Nanobody variants against a RelE-like toxin

The target is the RelE-like cytotoxic translational repressor of a toxin-antitoxin stability system from Alphaproteobacteria.

Target sequence: MMLDKLITVVEAPAFSRRAEKLLSADEHKEVIDHLAANPDEGDEIPGTGGIRKIRFAAKGKGKSGGVRVIYYYYDDNNPLYALVIYGKGERSDLKPDEKKAVTAFAARVKALAKKGD

Starting nanobody, numbered sequentially along the chain: QVQLQESGGGLVQAGGSLRLSCAASGRTIFIFRMGWYRQAPGKEREFVATISVDGSTNYADSVKGRFTISRDNAKNTVYLQMNSLKPEDTAVYYCAAIDFLENLNSTKPSAFKYWGQGTQVTVSS

Structure prediction before any mutation:
């Protein structure tokens, strides 16, 4: 079967709600389009099994500065998952519970992709 | 955002079985922690079962060994297999969902944001 090579971005609901508060509608679309076009650009977070972080400039609904996006990309045959977004000055890292949850999520996506589920 | 619709309820004799379905639309259930809750007349909505994104499950003591929660991501559907039904299981059953990063580990109804309209299960003695 020939697979569609366009990457779908799936937003976690918490990501969507925070993005609406942090970004203008145009900036939100720009972030999603950039992730879809450049899925491996973000740096991997050590110990998470491939969770990535990437920064974007954002001047929409917040003060000048940036946002950080936490996401998971396995390969072009699976959706890219936009999981967490936060403001640059809001916090520096994922909370321990969040890190554990996204790590388990990444492991689940990877396991299903390898088995063809 | 996500919309949930339960089906599969009905009237069944004690000792019988039913399988409830919760069809989700608008968003993939893969990014949600999903649950089943029930409400008998005159009682508060109570926890029945949850399933997390990693596949781990949790059950109310009253249903352990009799009920099984599962999901089919391809059909975007969550199931509740109910065996050995008792009259005490009579209730409206609700499907619930929450983002997998919110209200971690809570089974309280208040921890869930998205709910279906419910399906009636009646177990006759």
């Amino acid at each position: 079967m020939m697979l569609d090579k366009l990457i779908t971005v799936v937003e976690a609901p918490a990501f969507s709600r925070r993005a609406e508060k942090l970004l203008s509608a145009d900036e939100h679309k720009e972030v999603i389009d950039h992730l879809a076009a450049n899925p491996d650009e973000g740096d991997e977070i050590p110990g998470t099994g491939g969770i990535r972080k990437i920064r974007f400039a954002a001047k929409g609904k917040g003060k000048s500065g940036g946002v950080r996006v936490i996401y998971y990309y396995y390969d072009d045959n699976n959706p890219l998952y936009a999981l967490v977004i936060y403001g640059k000055g809001e916090r520096s890292d994922l909370k321990p519970d969040e890190k554990k949850a996204v790590t388990a999520f990444a492991a689940r996506v990877k396991a299903l992709a390898k088995k063809g589920d | 955002q996500v919309q949930l619709q339960e089906s599969g309820g009905g009237l069944v004799q004690a000792g019988g079985s039913l399988r409830l379905s919760c069809a989700a639309s608008g968003r993939t259930i893969f990014i949600f922690r999903m649950g089943w809750y029930r409400q008998a007349p005159g009682k508060e909505r109570e926890f029945v079962a949850t399933i997390s994104v990693d596949g781990s499950t949790n059950y109310a003591d009253s249903v352990k060994g009799r009920f099984t929660i599962s999901r089919d991501n391809a059909k975007n559907t969550v199931y509740l297999q109910m065996n050995s039904l008792k009259p005490e299981d009579t209730a409206v059953y609700y499907c619930a969902a929450i983002d997998f990063l919110e209200n971690l580990n809570s089974t309280k109804p208040s921890a869930f944001k998205y709910w279906g309209q419910g399906t009636q299960v009646t177990v006759s003695s």

All structures and binding effects here are computed, not measured.

Problem: The nanobody's F100, in CDR3, rests against target residues L83, A101 and F105. What does F100V do?

Solution: The modelled interaction gets much weaker, and the start remains the running best. No reliable pose emerges. Valine is hydrophobic too, but probably too short to span this patch.

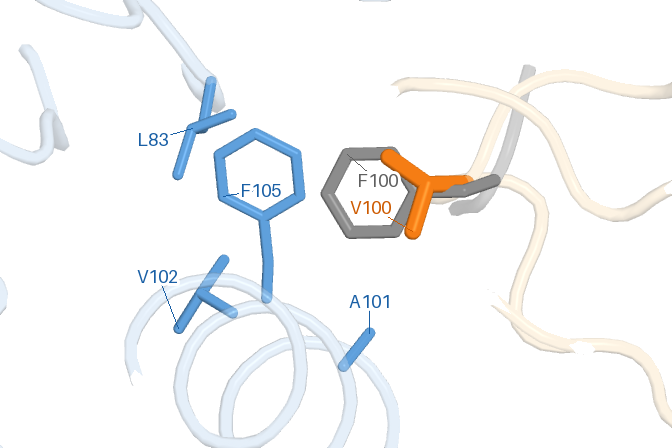
F100V beside target L83, A101, V102 and F105, with the old side chain gray, the new one orange and target residues blue. The close-ups each come from a single predicted structure, whose polar contacts are dashed; only those that persist from model to model count as bonds in the text.

Problem: How does F100W fare against the same target residues, L83, A101 and F105?

Solution: It is predicted to be strongly deleterious, leaving the nanobody's placement uncertain. Tryptophan's double ring may be too bulky for a space that fits phenylalanine.

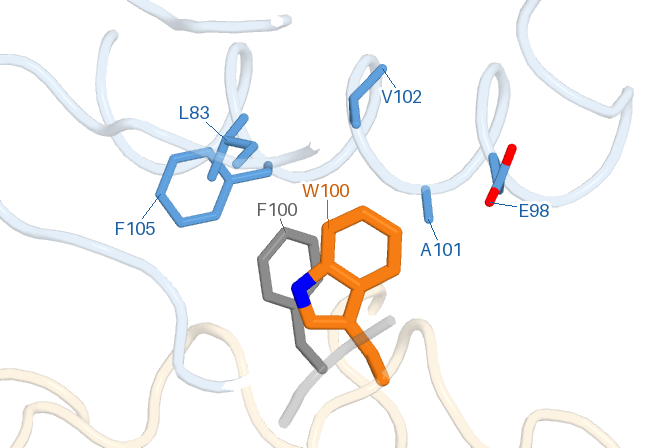
F100W with target L83, E98, A101, V102 and F105.

Problem: D99 in CDR3 touches target P13 and A14 and hydrogen-bonds to the A14 backbone. What follows from D99I?

Solution: Predicted binding weakens sharply, with no dependable pose. Isoleucine's side chain cannot form that hydrogen bond, which may be an important anchor.

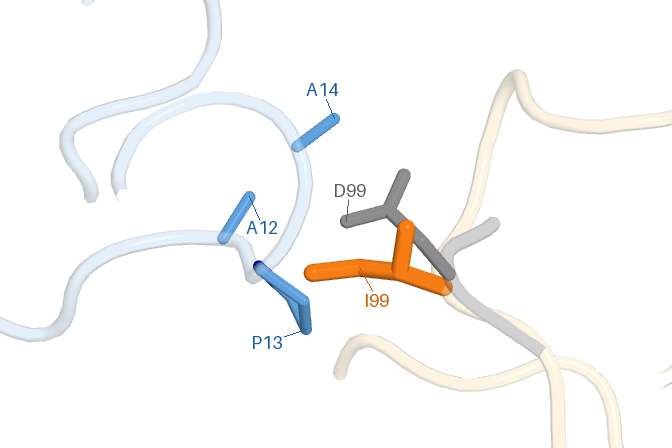
D99I overlaid on the starting pose, with target A12, P13 and A14.

Problem: F32 in CDR1 contacts target P13, as does the nanobody's D99, which also holds target A14. What about F32Y with D99M?

Solution: The pair is predicted to be highly deleterious, and the complex is poorly defined. Methionine gives up aspartate's carboxylate, a plausible cost, though tyrosine's added hydroxyl could also matter.

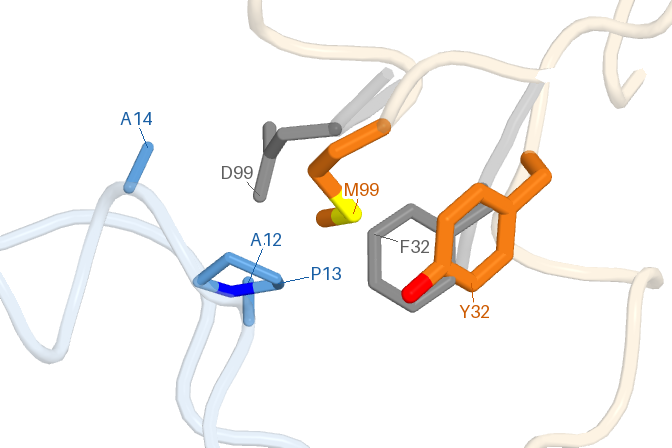
F32Y and D99M near target A12, P13 and A14.

Problem: In CDR3, F100 lies on target L83, A101 and F105, while E102 forms a salt bridge with target R17. How do F100I and E102R do together?

Solution: The modelled interaction becomes far weaker, without a trustworthy pose. Losing the ring and putting a positive charge near target R17 could each contribute.

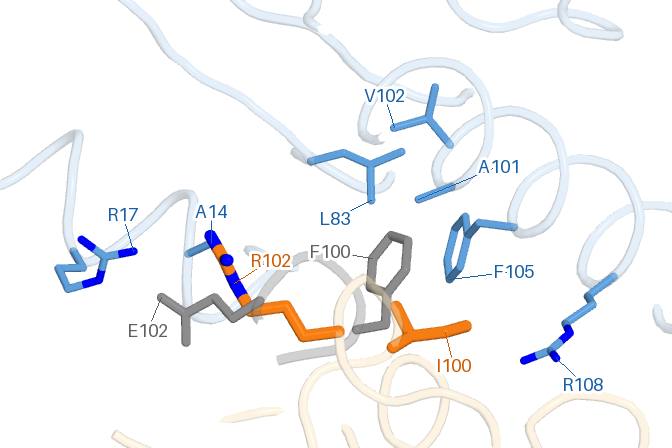
F100I and E102R with target residues including R17, L83, A101 and F105.

Problem: R27 in CDR1 touches target P13 and hydrogen-bonds to target S16 and the E11 backbone. What if R27F is combined with E102W, replacing the partner of target R17?

Solution: This design is predicted to bind much more weakly and cannot be placed reliably. Aromatic side chains probably cannot reproduce these polar links, although neither swap is isolated here.

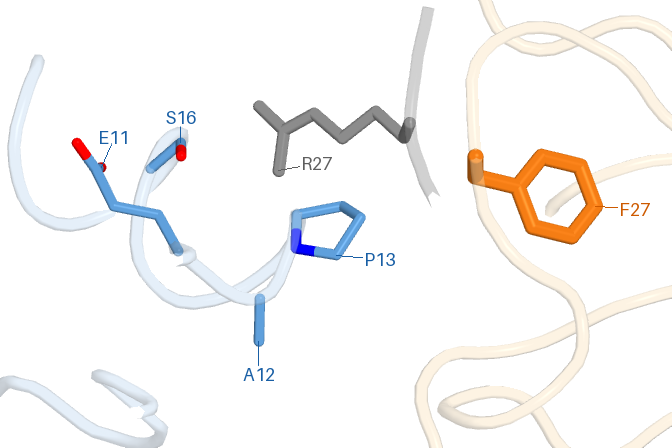
R27F beside target E11, A12, P13 and S16.

Problem: F30 in CDR1 nestles among target Y81, F105, R108, V109 and L112. What comes of F30Q plus E102Y, again at the salt bridge to target R17?

Solution: Together they are predicted to be strongly deleterious, and no clear binding arrangement appears. A polar glutamine on a mostly hydrophobic patch may be responsible, or the missing negative charge, or both.

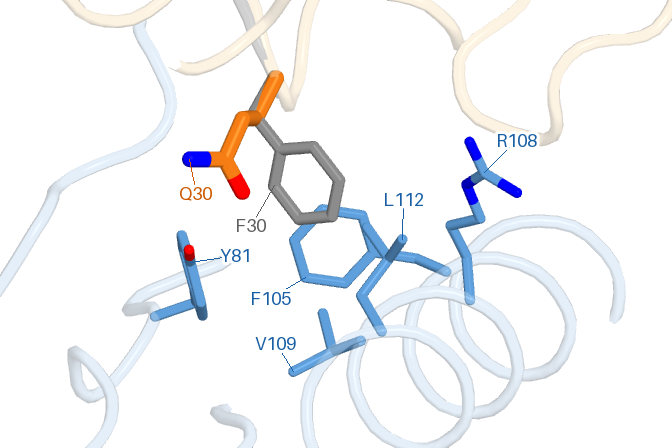
F30Q overlaid on the starting pose, with target Y81, F105, R108, V109 and L112.

Problem: In CDR3, L101 touches target V102, and K113 sits near the similarly charged target R17. What do L101H and K113E do?

Solution: They greatly weaken the modelled interaction and leave the pose unresolved. Glutamate should ease the repulsion, so the more polar histidine may outweigh that gain, but the effects cannot be separated.

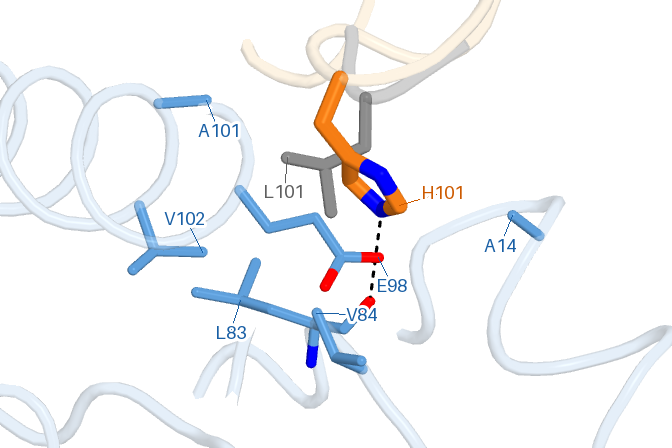
L101H with target residues including L83, E98, A101 and V102.

Problem: I31 in CDR1 is surrounded by target V10, A12, P13, Y81 and F105. How does I31R fare?

Solution: Predicted binding falls steeply, with no convincing pose, so the start is still the running best. A long, charged side chain likely suits this nonpolar pocket poorly.

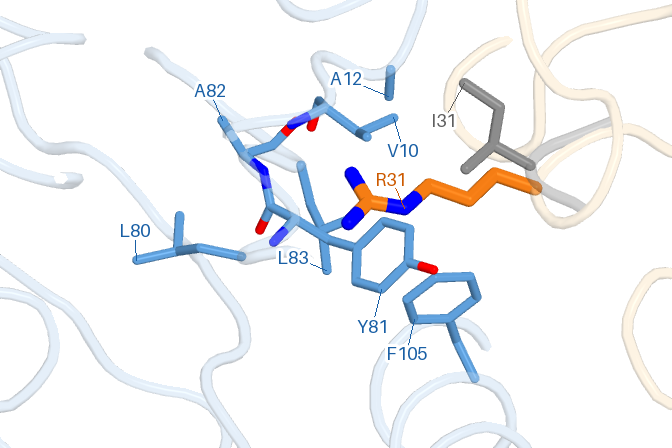
I31R overlaid on the starting pose, with target residues including V10, A12, Y81 and F105.

Problem: What does I31L do in that pocket of target V10, A12, P13, Y81 and F105?

Solution: The modelled interaction gets stronger, and this design becomes the running best. L31 keeps target A12, Y81 and F105 but leaves V10 and P13, while the nanobody's L104 picks up target E98. Leucine preserves the hydrophobic character, and its different branching may let the loops settle more comfortably.

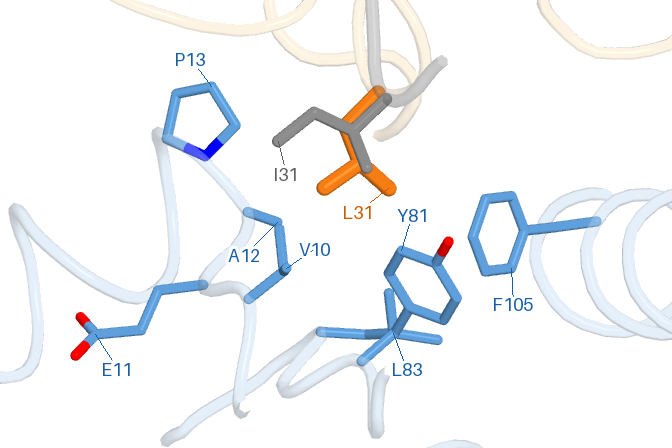
I31L with target residues including V10, A12, P13, Y81 and F105.

Problem: With L31 carried forward, the nanobody's R27 hydrogen-bonds to the backbone of target E11 and touches P13. What is the effect of R27L?

Solution: The swap is predicted to be deleterious and is dropped. L27 makes no lasting contact with the target. The nanobody's L31 also loses target A12, and its D99 stops packing against target A14, suggesting that arginine steadies this whole stretch.

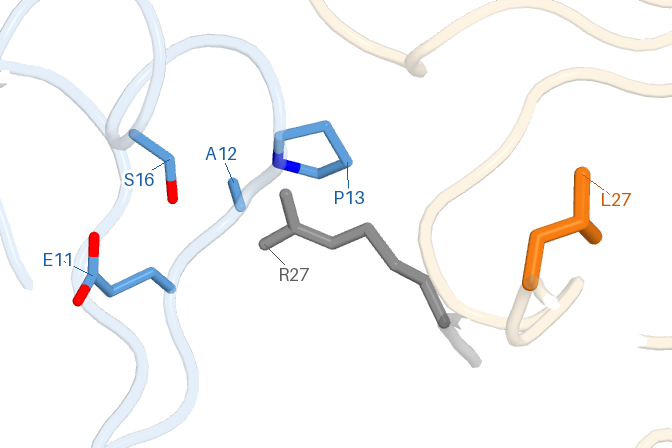
R27L beside target E11, A12, P13 and S16.

Problem: L101 in CDR3 leans on target V102. What happens with L101W?

Solution: The modelled interaction gets weaker, so leucine stays. W101 trades target V102 for A14, V84 and E98, and hydrogen-bonds to the backbone of target L83. These contacts look favorable and do not explain the result.

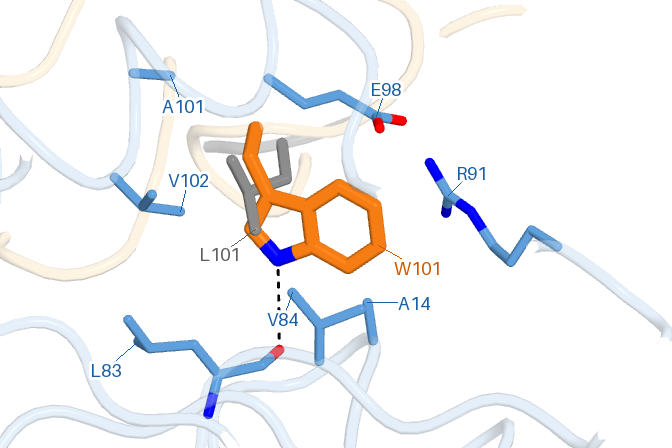
L101W with target residues including A14, L83, V84, E98 and V102.

Problem: V53 in CDR2 touches target F105, while E102 in CDR3 touches target A14 and pairs with R17. How do V53D and E102D fare?

Solution: The combination is predicted to be strongly deleterious. D102 keeps the salt bridge but loses target A14. D53 leaves target F105, and its backbone hydrogen-bonds to target R108. The nanobody's L31 exchanges target A12 for P13. Lost nonpolar packing at either swapped position may be the cost.

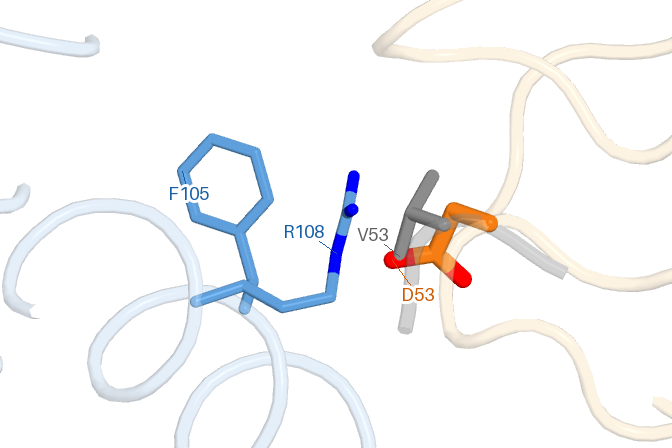
V53D beside target F105 and R108.

Problem: The nanobody's L31 contacts target A12, Y81 and F105, and its D99 touches target P13 and A14, hydrogen-bonding to the latter's backbone. What about L31V with D99R?

Solution: Computed binding is far weaker, and the pose is uncertain. Arginine cannot accept aspartate's hydrogen bond, a likely problem, though this pair alone cannot assign blame.

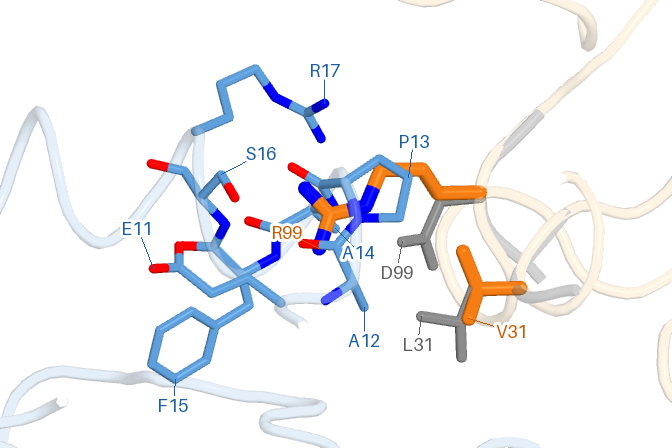
L31V and D99R overlaid on the earlier pose, with target E11 through R17.

Problem: In CDR1, F30 meets target Y81, F105, V109 and L112, and L31 meets target A12, Y81 and F105. What do F30L and L31K do?

Solution: The modelled interaction weakens greatly, with no reliable placement, and the I31L design remains the running best. Burying lysine's charge is the likelier cause, echoing I31R, though F30L may contribute.

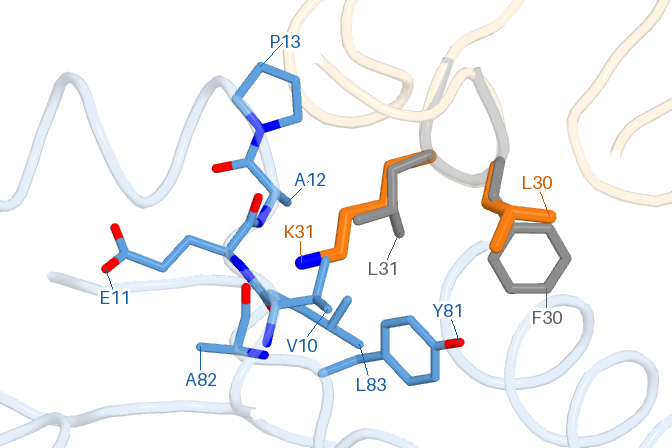
F30L and L31K overlaid on the earlier pose, with target residues including V10, A12, P13 and Y81.

Problem: The nanobody's F30 and L31 share target Y81 and F105, with the former also reaching V109 and L112 and the latter A12. What do F30L and L31V do?

Solution: The pair is predicted to be beneficial and becomes the running best. L30 retains only target L112, while V31 touches target A12, P13, Y81 and F105. The nanobody's R27 gains a hydrogen bond to the backbone of target A12, and its L104 loses target E98. Smaller hydrophobic side chains may let CDR1 sit more snugly, but neither swap can take the credit alone.

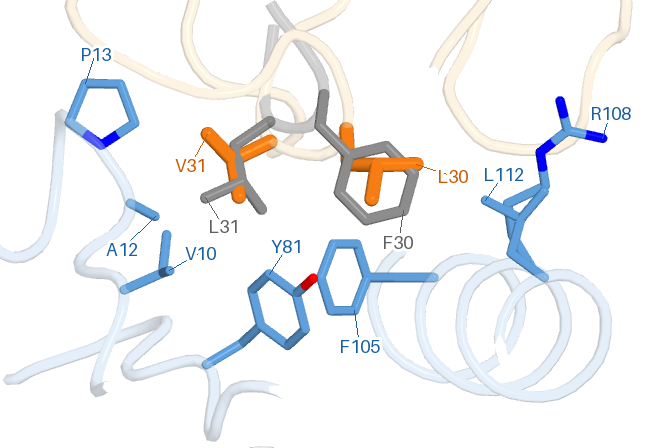
F30L and L31V with target residues including A12, P13, Y81, F105 and L112.

This last design is the best overall. It differs from the start by F30L and I31V, and its modelled interaction is much stronger, with a confidently predicted interface.

Final nanobody: QVQLQESGGGLVQAGGSLRLSCAASGRTILVFRMGWYRQAPGKEREFVATISVDGSTNYADSVKGRFTISRDNAKNTVYLQMNSLKPEDTAVYYCAAIDFLENLNSTKPSAFKYWGQGTQVTVSS

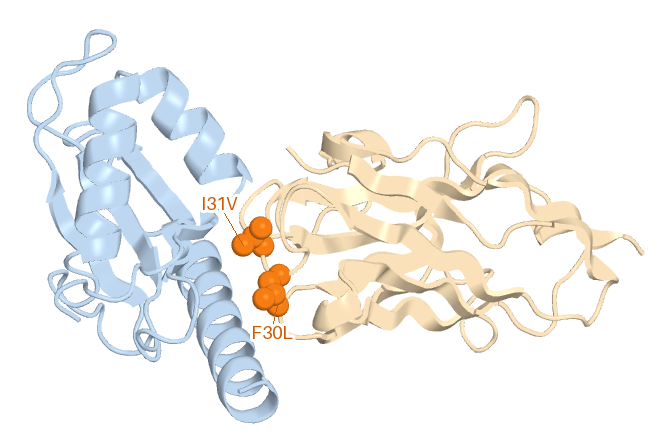
The final complex, with the target pale blue, the nanobody pale orange and the side chains changed by F30L and I31V as orange spheres.

The predictions favor a binder that covers the target's hydrophobic surface around Y81, L83 and F105 with well-fitted nonpolar side chains. On the nanobody, that means leucine at 31 or, better, valine at 31 paired with leucine at 30. Phenylalanine is preferred at 100 over both valine and tryptophan, and leucine at 101 over tryptophan.

They also favor keeping the nanobody's polar links, with R27 and D99 holding the target backbone from E11 to A14 and E102 pairing with target R17. Support for E102, as for the nanobody's nonpolar F32 and V53, comes only from paired swaps. The changes to avoid are positive charge at 31, extra bulk at 100 or 101, and hydrophobic replacements at 27 or 99.